# A minibinder on the helical face of an anti-sigma factor antagonist

The binder covered a largely helical surface of an anti-sigma factor antagonist from Saccharopolyspora. On one side lay a short loop and a helix bearing proline, histidine and glutamate. On the other lay a helix presenting threonine, leucine, histidine and two arginines. Every structure and binding effect described here was predicted by computer, not measured.

Target sequence, possibly one domain of the protein: MTAFFPHETTTAFGPARGPIDPVAAASPPASLELGSSRPTSAAAVVHVAGELDAETTPRLHELLAPRLSSDAETVIIDLSGLRFLGVTGLRLLAHAHRSATSRSTALRLVDGPVCVDRALHAAGWTGTVPTYPSVAAALAATTRFRATG

Starting binder, 70 residues in three helices: SEKEELEALVNRMKELLQTRDISEETKAKLEEIEAKIDAIMKRAGGDPDFDELFDELFDLMDEFYALFGN

The two are predicted to dock like this:
């Protein structure tokens, strides 16, 4: 029975191959990683990690669209793993906010790293969509955001 | 450029269409969506409000995804 996982010892790479690195032909790493969960019947969570730019934004949109059109009362977008947020990604988030508002669905964000939070602030997002320090905090918030204006 | 980013989203939708089977009931709705995308791309050639164009395109992408039950 292997109770321990000795990851440090299994990642020992051989000696460097000098300035020519063969990794250039290797498999591309994922630039955007997405996850989803439904922690309650009323709330859907989408986890976003990596880089959100014009090339990757459609993948997030595909995942978000059915959650925003579902019977979920709350949709949470977890930006904590995001390393880069470009203009197209910002526009998708603005669109998601408008769509959620039109359906009386609460949209909430989990804070990203400083560079992502600064991008949101620079785009004028302060106070537009509620942000939270964690998924747990975003789930604990309760709101009936119906169009009371 | 913002027009190039808009074109990239349109190209992504076209790629998704190539990977999907299209029923006759869905075909008429896709033609309507396609016509609206063409109108957006015409406006993108002028001096538009790109925030508005992206929002409209995302609305159309929402309709597109709903046709396939995603």
């Amino acid at each position: 029975m292997t109770a321990f996982f000795p990851h440090e010892t299994t990642t020992a790479f051989g000696p460097a191959r000098g300035p020519i690195d063969p990794v250039a032909a290797a498999s591309p790493p994922a630039s955007l990683e997405l996850g989803s969960s439904r922690p309650t019947s009323a709330a859907a969570v989408v986890h976003v990690a990596g880089e959100l730019d014009a090339e990757t934004t459609p993948r997030l949109h595909e995942l978000l669209a059915p959650r925003l059109s579902s019977d979920a009362e709350t949709v949470i977008i977890d930006l904590s793993g995001l390393r880069f947020l470009g203009v197209t990604g910002l526009r998708l988030l603005a669109h998601a906010h408008r769509s959620a508002t039109s359906r009386s669905t609460a949209l909430r964000l989990v804070d990203g790293p400083v560079c992502v939070d600064r991008a949101l602030h620079a785009a004028g997002w302060t106070g537009t969509v509620p942000t939270y320090p964690s998924v747990a905090a975003a789930l604990a918030a309760t709101t009936r955001f119906r169009a009371t204006g | 450029s913002e027009k190039e980013e808009l074109e990239a989203l349109v190209n992504r939708m076209k790629e998704l269409l190539q990977t999907r089977d299209i029923s006759e009931e869905t075909k008429a709705k896709l033609e309507e969506i396609e016509a609206k995308i063409d109108a957006i791309m015409k406006r993108a050639g002028g001096d538009p409000d790109f925030d508005e164009l992206f929002d409209e395109l995302f609305d159309l992408m929402d309709e597109f995804y709903a046709l396939f039950g995603n």

Target residues are labelled as such below; all other residues, and all replacements, belong to the binder. Helices 1 and 3 formed the starting interface, with Phe58 lying between the two target helices and several acidic side chains facing target Arg91 and Arg98. A script chose the replacements. Each variant was compared with the parent, the best design up to that point, and its replacements were dropped unless it became the new parent.

## Helix 3 and the neighbouring face of helix 1

The first variant combined G46A, at a loop glycine with no lasting target contact, and F50V, at a helix 3 phenylalanine that only grazed target Arg91. Predicted affinity was lower. Ala46 and Val50 related to the target much as before, while Glu5 lost target Ala54 and a few contacts formed elsewhere. The contacts offered no clear explanation, though either replacement might have disturbed the approach to helix 3.

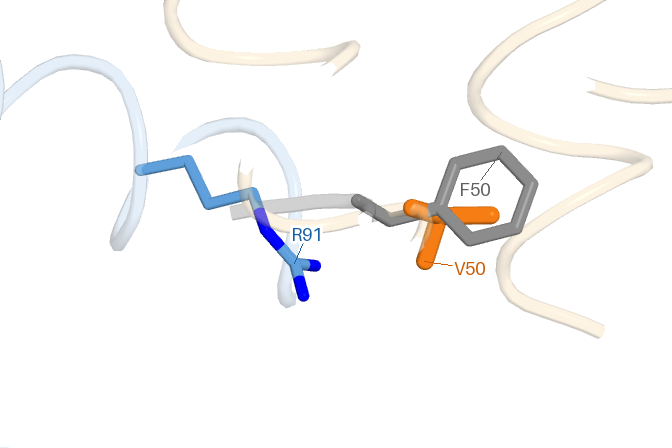
F50V beside target Arg91, with the old side chain in gray, the new one in orange and target residues in blue. Here and below, any dashes link polar atoms that lie close in one sampled model; the text follows the consensus of the predictions, so the two can differ.

R12E was paired with F50A. In helix 1, Arg12 had hydrogen-bonded to the backbone of target Glu55 and rested on target Pro58, while Phe50 had just reached target Arg91. This variant also had lower predicted affinity. Glu12 placed a negative charge beside target Glu55, a plausible source of repulsion, and Ala50 made no steady contact. Further along helix 3, Asp55 lost its hydrogen bond to target His95 and Asp59 its salt bridge to target Arg98.

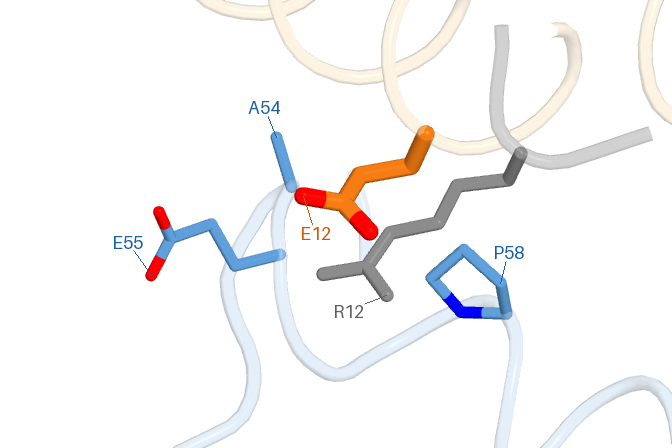
R12E with target Ala54, Glu55 and Pro58.

D51I and D59W replaced two helix 3 aspartates. Asp51 had formed a salt bridge with target Arg91, and Asp59 had formed one with target Arg98 while leaning on target His95. Predicted affinity was much lower. The binder adopted a different pose, with Ile51 brushing target Arg118 and Trp59 making no stable contact. The two charge pairs had probably helped to position the helix, a job that hydrophobic side chains could not take over.

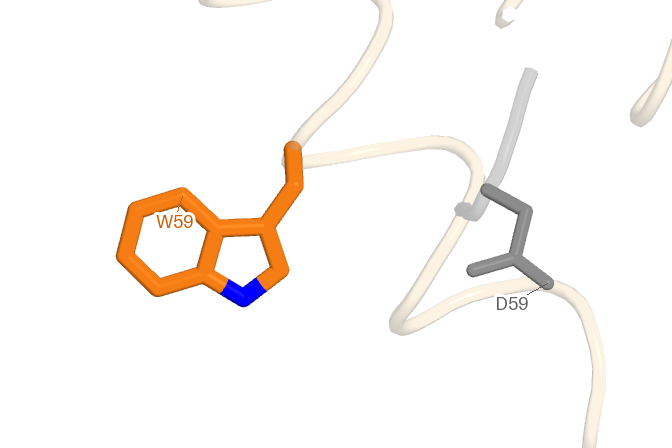
D59W, with the old binder overlaid on the new pose and no target residue near enough to draw.

F54M and F58Y changed two aromatic residues one turn apart. Phe54 had lain against target Arg91, and Phe58 against target Thr57, His61, Arg91, Leu92 and His95. The result was a far lower predicted affinity. Met54 still met target Arg91, but Tyr58 no longer reached target Thr57, and Glu5, Leu9 and Asp55 each lost a contact. Either a flexible chain in place of a flat ring or an added hydroxyl in a crowded site could have loosened the fit.

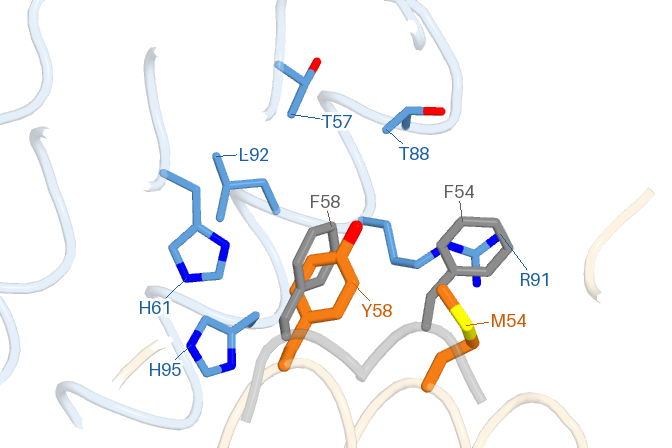
F58Y and F54M among target Thr57, His61, Thr88, Arg91, Leu92 and His95.

F58Y was then tried at the same central site with A28E, at a helix 2 position clear of the target. Predicted affinity was essentially unchanged, and the parent stayed. Glu28 made no contact. Tyr58 kept all the packing of Phe58 and added a hydrogen bond to the backbone of target Thr88, perhaps offsetting the cost of burying its hydroxyl. Tyrosine therefore seemed tolerable here, which cast suspicion on F54M in the previous variant.

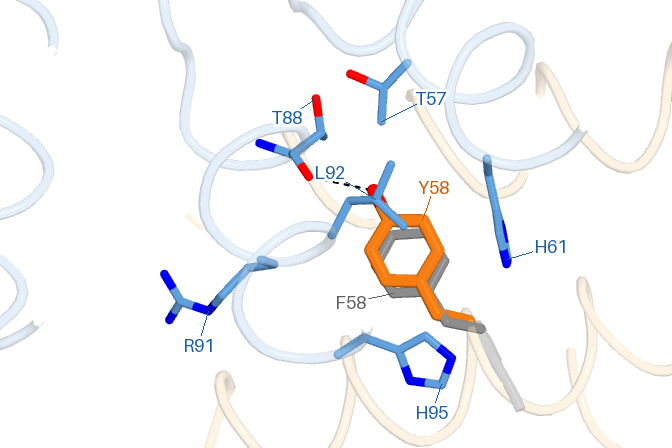
F58Y surrounded by target Thr57, His61, Thr88, Arg91, Leu92 and His95.

F54D removed the ring lying on target Arg91, and N70H changed the terminal residue, which had skimmed target Glu62 and Pro66. Predicted affinity was sharply lower. No reliable binding arrangement emerged, so new contacts could not be assigned. Aspartate can pair with arginine, but it offers little surface to the hydrocarbon part of that side chain. Lost packing at position 54 was a likelier cause than the change at the tail.

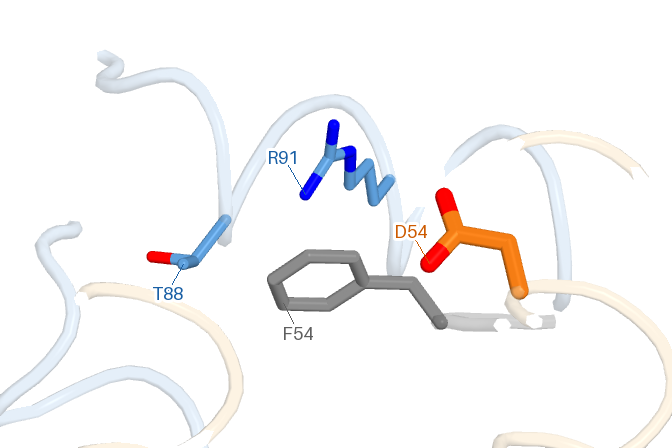
F54D near target Thr88 and Arg91.

## Contacts around the target's loop and arginines

R12F came with F50E, replacing the arginine that met target Glu55 and Pro58 and the phenylalanine at the fringe of target Arg91. Predicted affinity was lower than the parent's. In a different pose, Phe12 lay against target Val87, Arg91 and Ala123, and Glu50 had no steady partner. Like glutamate, phenylalanine could not donate the backbone hydrogen bond that Arg12 had made, although both variants also changed position 50.

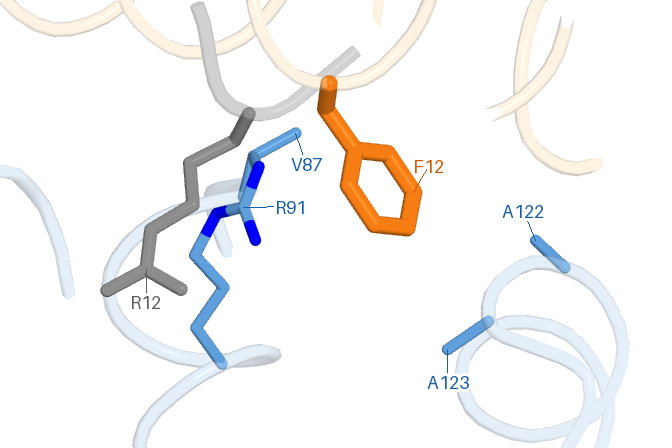
R12F with target Val87, Arg91, Ala122 and Ala123, the old binder overlaid on the new pose.

The next variant carried E5Q and F50Y. Glu5 had touched target Ala54 and hydrogen-bonded to target Thr88, and Phe50 had its marginal contact with target Arg91. Although both replacements were conservative, predicted affinity was lower. Gln5 kept the hydrogen bond but lost target Ala54, and Tyr50 remained marginal. The lost negative charge may have mattered. However, every variant that replaced Phe50 had fared worse, so a role in supporting the binder's fold was also possible.

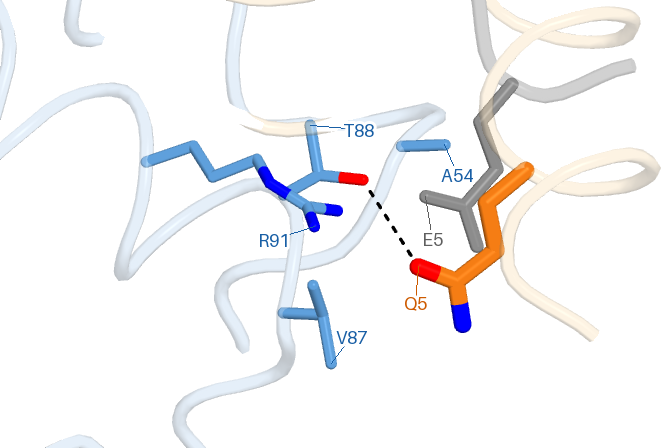
E5Q near target Ala54, Val87, Thr88 and Arg91.

D55N neutralised an aspartate that hydrogen-bonded to target His95 and both packed and paired with target Arg98. Alongside it, M61Y enlarged a residue resting on target His61. Together they gave a lower predicted affinity. Asn55 still touched and hydrogen-bonded to target Arg98, but the salt bridge and the bond to target His95 were gone. Tyr61 reached target Pro58 as well as His61, which apparently did not make up for the lost charge pair.

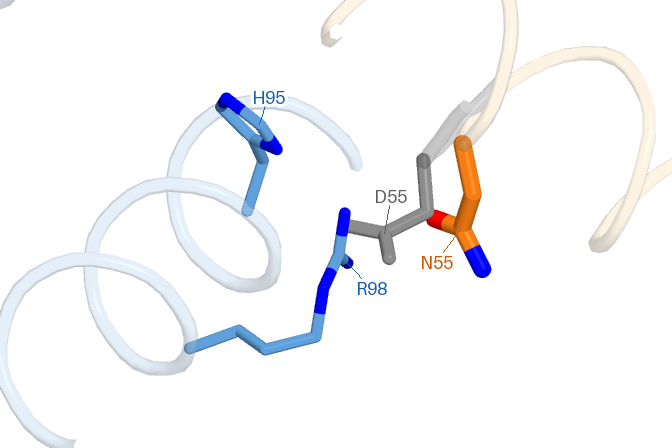
D55N facing target His95 and Arg98.

E2D and L16I lay near opposite ends of helix 1, where Glu2 had formed a salt bridge with target Arg91 and Leu16 had packed against target Glu62. Predicted affinity was higher, and this variant became the parent. Asp2 kept the salt bridge with a shorter side chain, and Ile16 settled on target Pro58, a more natural partner for a hydrocarbon. Arg20 now paired with target Glu62, and Phe54 also reached target Thr88. Both of those contacts had appeared in unsuccessful variants too, so they were unlikely to be the whole explanation, and neither replacement could be credited alone.

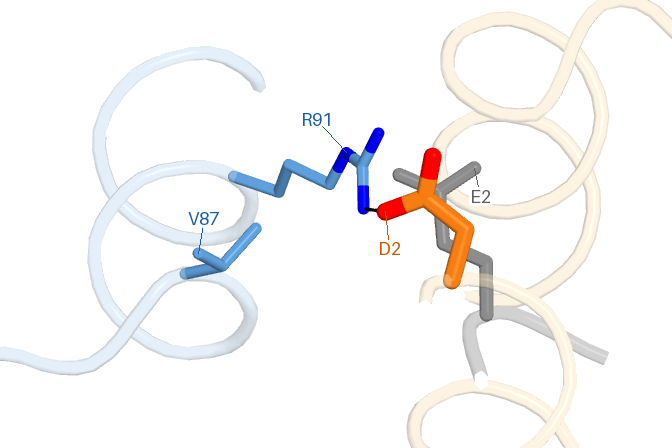
E2D beside target Val87 and Arg91.

## Along the target's proline-bearing helix

D51F was combined with Y65A. Asp51 had paired with target Arg91. In the new parent, Tyr65 had hydrogen-bonded to the backbone of target Pro58 and covered target His61, Glu62 and Ala65. The pair left predicted affinity much lower. The binder sat in another pose, with Phe51 on target Arg118 and Ala65 only just reaching target Arg98. Removing a charge pair near one end of helix 3 and a broad ring near the other probably left too little to orient it.

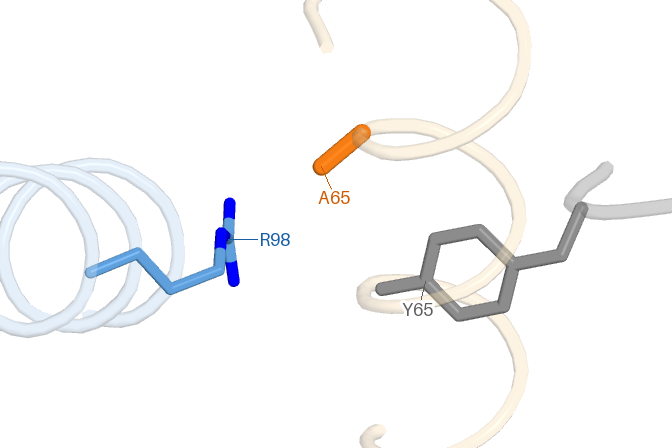
Y65A near target Arg98, with the old binder overlaid on the new pose.

E5W replaced the hydrogen-bond partner of target Thr88, and M61H the methionine now touching target Pro58 and His61. Predicted affinity was far lower, and the binder could not be placed with confidence. Tryptophan may have been too bulky beside the target's loop, while histidine put a polar ring where a pliable nonpolar chain had been.

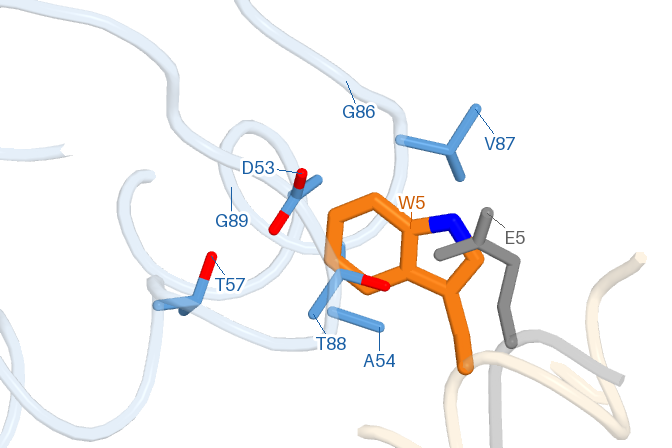
E5W overlaid on the parent's pose, with target residues including Ala54, Thr57, Val87 and Thr88.

L60V in helix 3 and G69Q in the tail altered two residues that had no lasting contact with the target. This variant had higher predicted affinity and took over as parent, carrying E2D and L16I with it. Val60 stayed off the interface, whereas Gln69 packed against target Pro66 and hydrogen-bonded to target Ser69. Glutamine's length and terminal amide suited that mixed surface. Extending the interface was the likelier source of the gain, though an internal effect of Val60 could not be excluded.

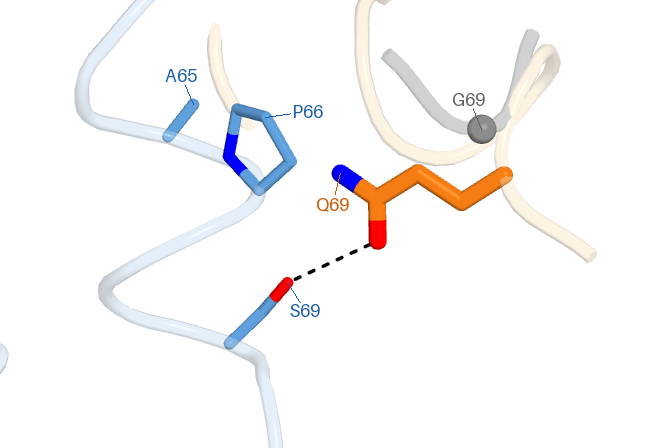
G69Q with target Ala65, Pro66 and Ser69.

## The scaffold behind the interface

A44H lay at the end of helix 2 and P48G in the following loop, and neither original residue had a steady target contact. Predicted affinity was nevertheless much lower. The new residues also stayed clear of the target, but the pose shifted. Leu9 lost target Thr88, Ile16 lost target Pro58, and Arg20 lost its salt bridge to target Glu62. Exchanging a rigid proline for glycine, or crowding the helix end, may have changed how the binding helices were held.

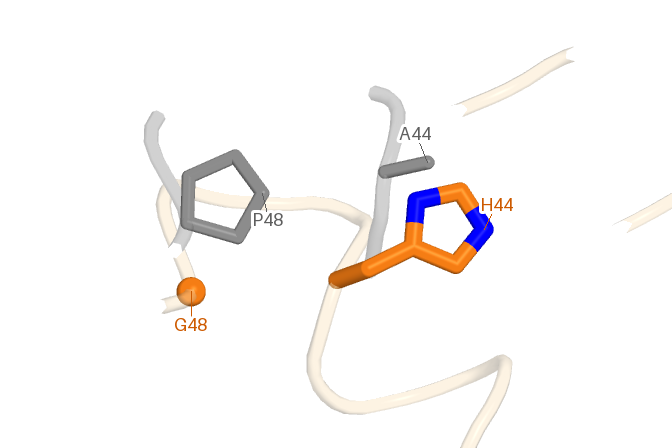
A44H and P48G, with no target residue close enough to draw.

V10I in helix 1 and D47G in that same loop likewise changed residues away from the target. The variant's predicted affinity was lower. No contact was gained or lost to account for this, though a looser loop or altered internal packing was possible.

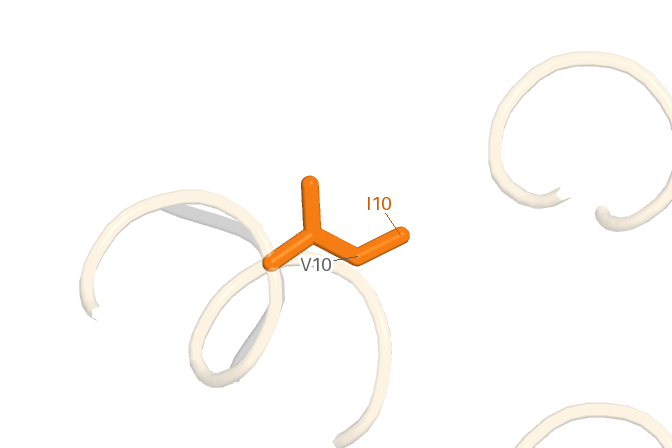
V10I, with no target residue within drawing range.

## The groove between the target helices

E5D shortened the side chain bonded to target Thr88, and M61R introduced a charge at a methionine that by now only brushed target His61. Predicted affinity was drastically lower, with no dependable pose. Aspartate may have fallen short of the threonine, and arginine may have fitted poorly beside the nonpolar centre of the interface. Their effects could not be separated.

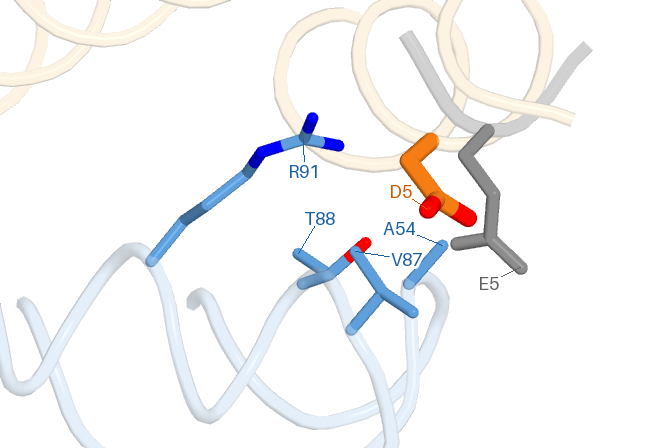
E5D overlaid on the parent's pose, near target Ala54, Val87, Thr88 and Arg91.

R20K changed the loop arginine paired with target Glu62, and F58V the ring enclosed by target Thr57, His61, Arg91, Leu92 and His95. Predicted affinity was again far lower, and the binder's position was left uncertain. Lysine preserved the positive charge, so the valine was the stronger suspect. Unlike tyrosine, it was probably too small to span the groove.

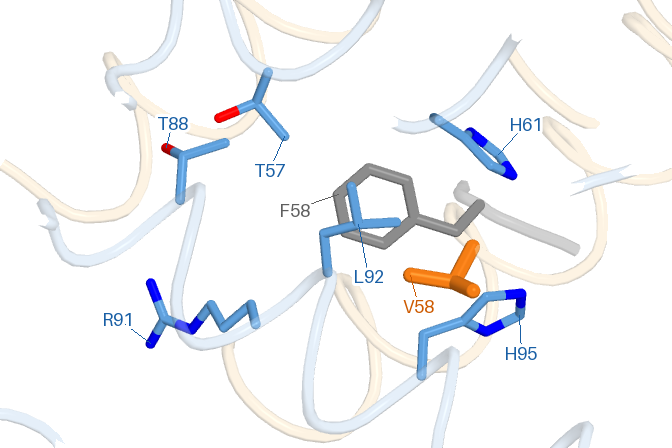
F58V overlaid on the parent's pose, among target Thr57, His61, Thr88, Arg91, Leu92 and His95.

F54Q was combined with F58Y, in a parent where Phe54 lay on target Thr88 and Arg91 and Phe58 filled the groove. A much lower predicted affinity followed. Gln54 touched and hydrogen-bonded to target Arg91 but lost target Thr88, and Tyr58 lost target Thr57. Glu5 switched from target Thr88 to Arg91, while Leu9 and Ile16 each gave up a contact. Since F58Y had been tolerated with Phe54 present, the missing ring at position 54 seemed the main problem.

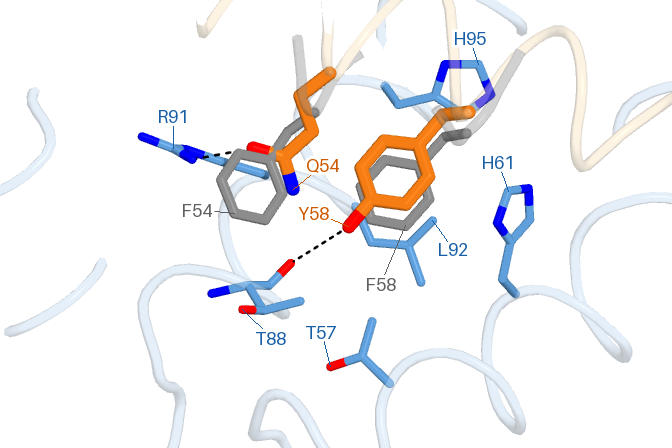
F58Y and F54Q with target Thr57, His61, Thr88, Arg91, Leu92 and His95.

L9Y enlarged the leucine between target Pro58 and Thr88, and D55Q replaced the aspartate bound to target His95 and Arg98. Predicted affinity was lower. Tyr9 additionally reached target His61, but Ile16 lost target Pro58, Arg20 lost target Glu62 and Phe58 lost target Thr57, suggesting that the larger ring displaced its neighbours. Gln55 merely rested on target Arg98, lacking the salt bridge just as Asn55 had.

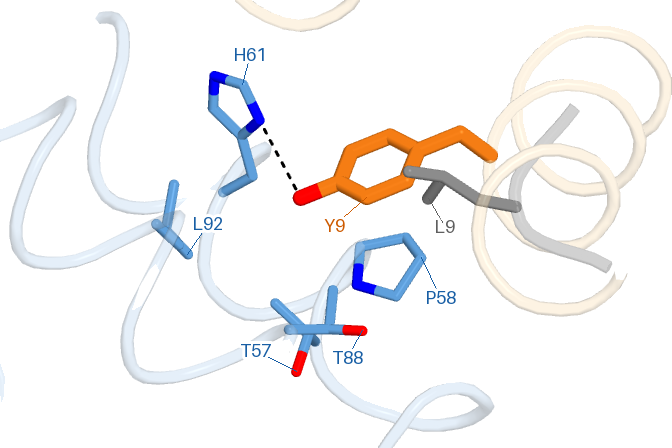
L9Y with target Thr57, Pro58, His61, Thr88 and Leu92, the old binder overlaid on the new pose.

## The resulting complex

The best design carried E2D, L16I, L60V and G69Q. Its predicted affinity was far higher than that of the starting binder, and its interface was modelled with confidence.

Final binder: SDKEELEALVNRMKEILQTRDISEETKAKLEEIEAKIDAIMKRAGGDPDFDELFDELFDVMDEFYALFQN

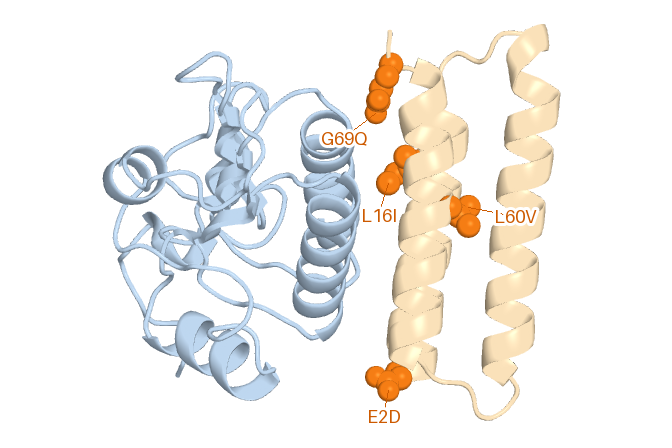
The whole final complex, with the target in pale blue, the binder in pale orange and side chains that differ from the start as orange spheres.

## What the target wants from a binder

Because replacements came in pairs, these preferences are inferences. The predictions favored an aromatic centre: phenylalanine or tyrosine at position 58 in the groove, Phe54 over target Thr88 and Arg91, and Tyr65 along target His61, Glu62 and Ala65. Aliphatic Leu9 and Ile16 suited target Pro58, with Arg12 alongside.

Around that centre they favored complementary charges, with Asp2 and Asp51 facing target Arg91, Asp55 and Asp59 facing target Arg98, and Arg20 facing target Glu62. Hydrogen bonds completed the interface, from Glu5 to target Thr88, Asp62 to target His61 and His95, and Gln69 to target Ser69.

They disfavored nonaromatic residues at positions 54 and 58, loss of the helix 3 acids, a negative charge beside target Glu55, and bulky rings at positions 5 and 9. They also favored keeping Phe50, Met61 and the loop before helix 3, even though these made little direct contact with the target.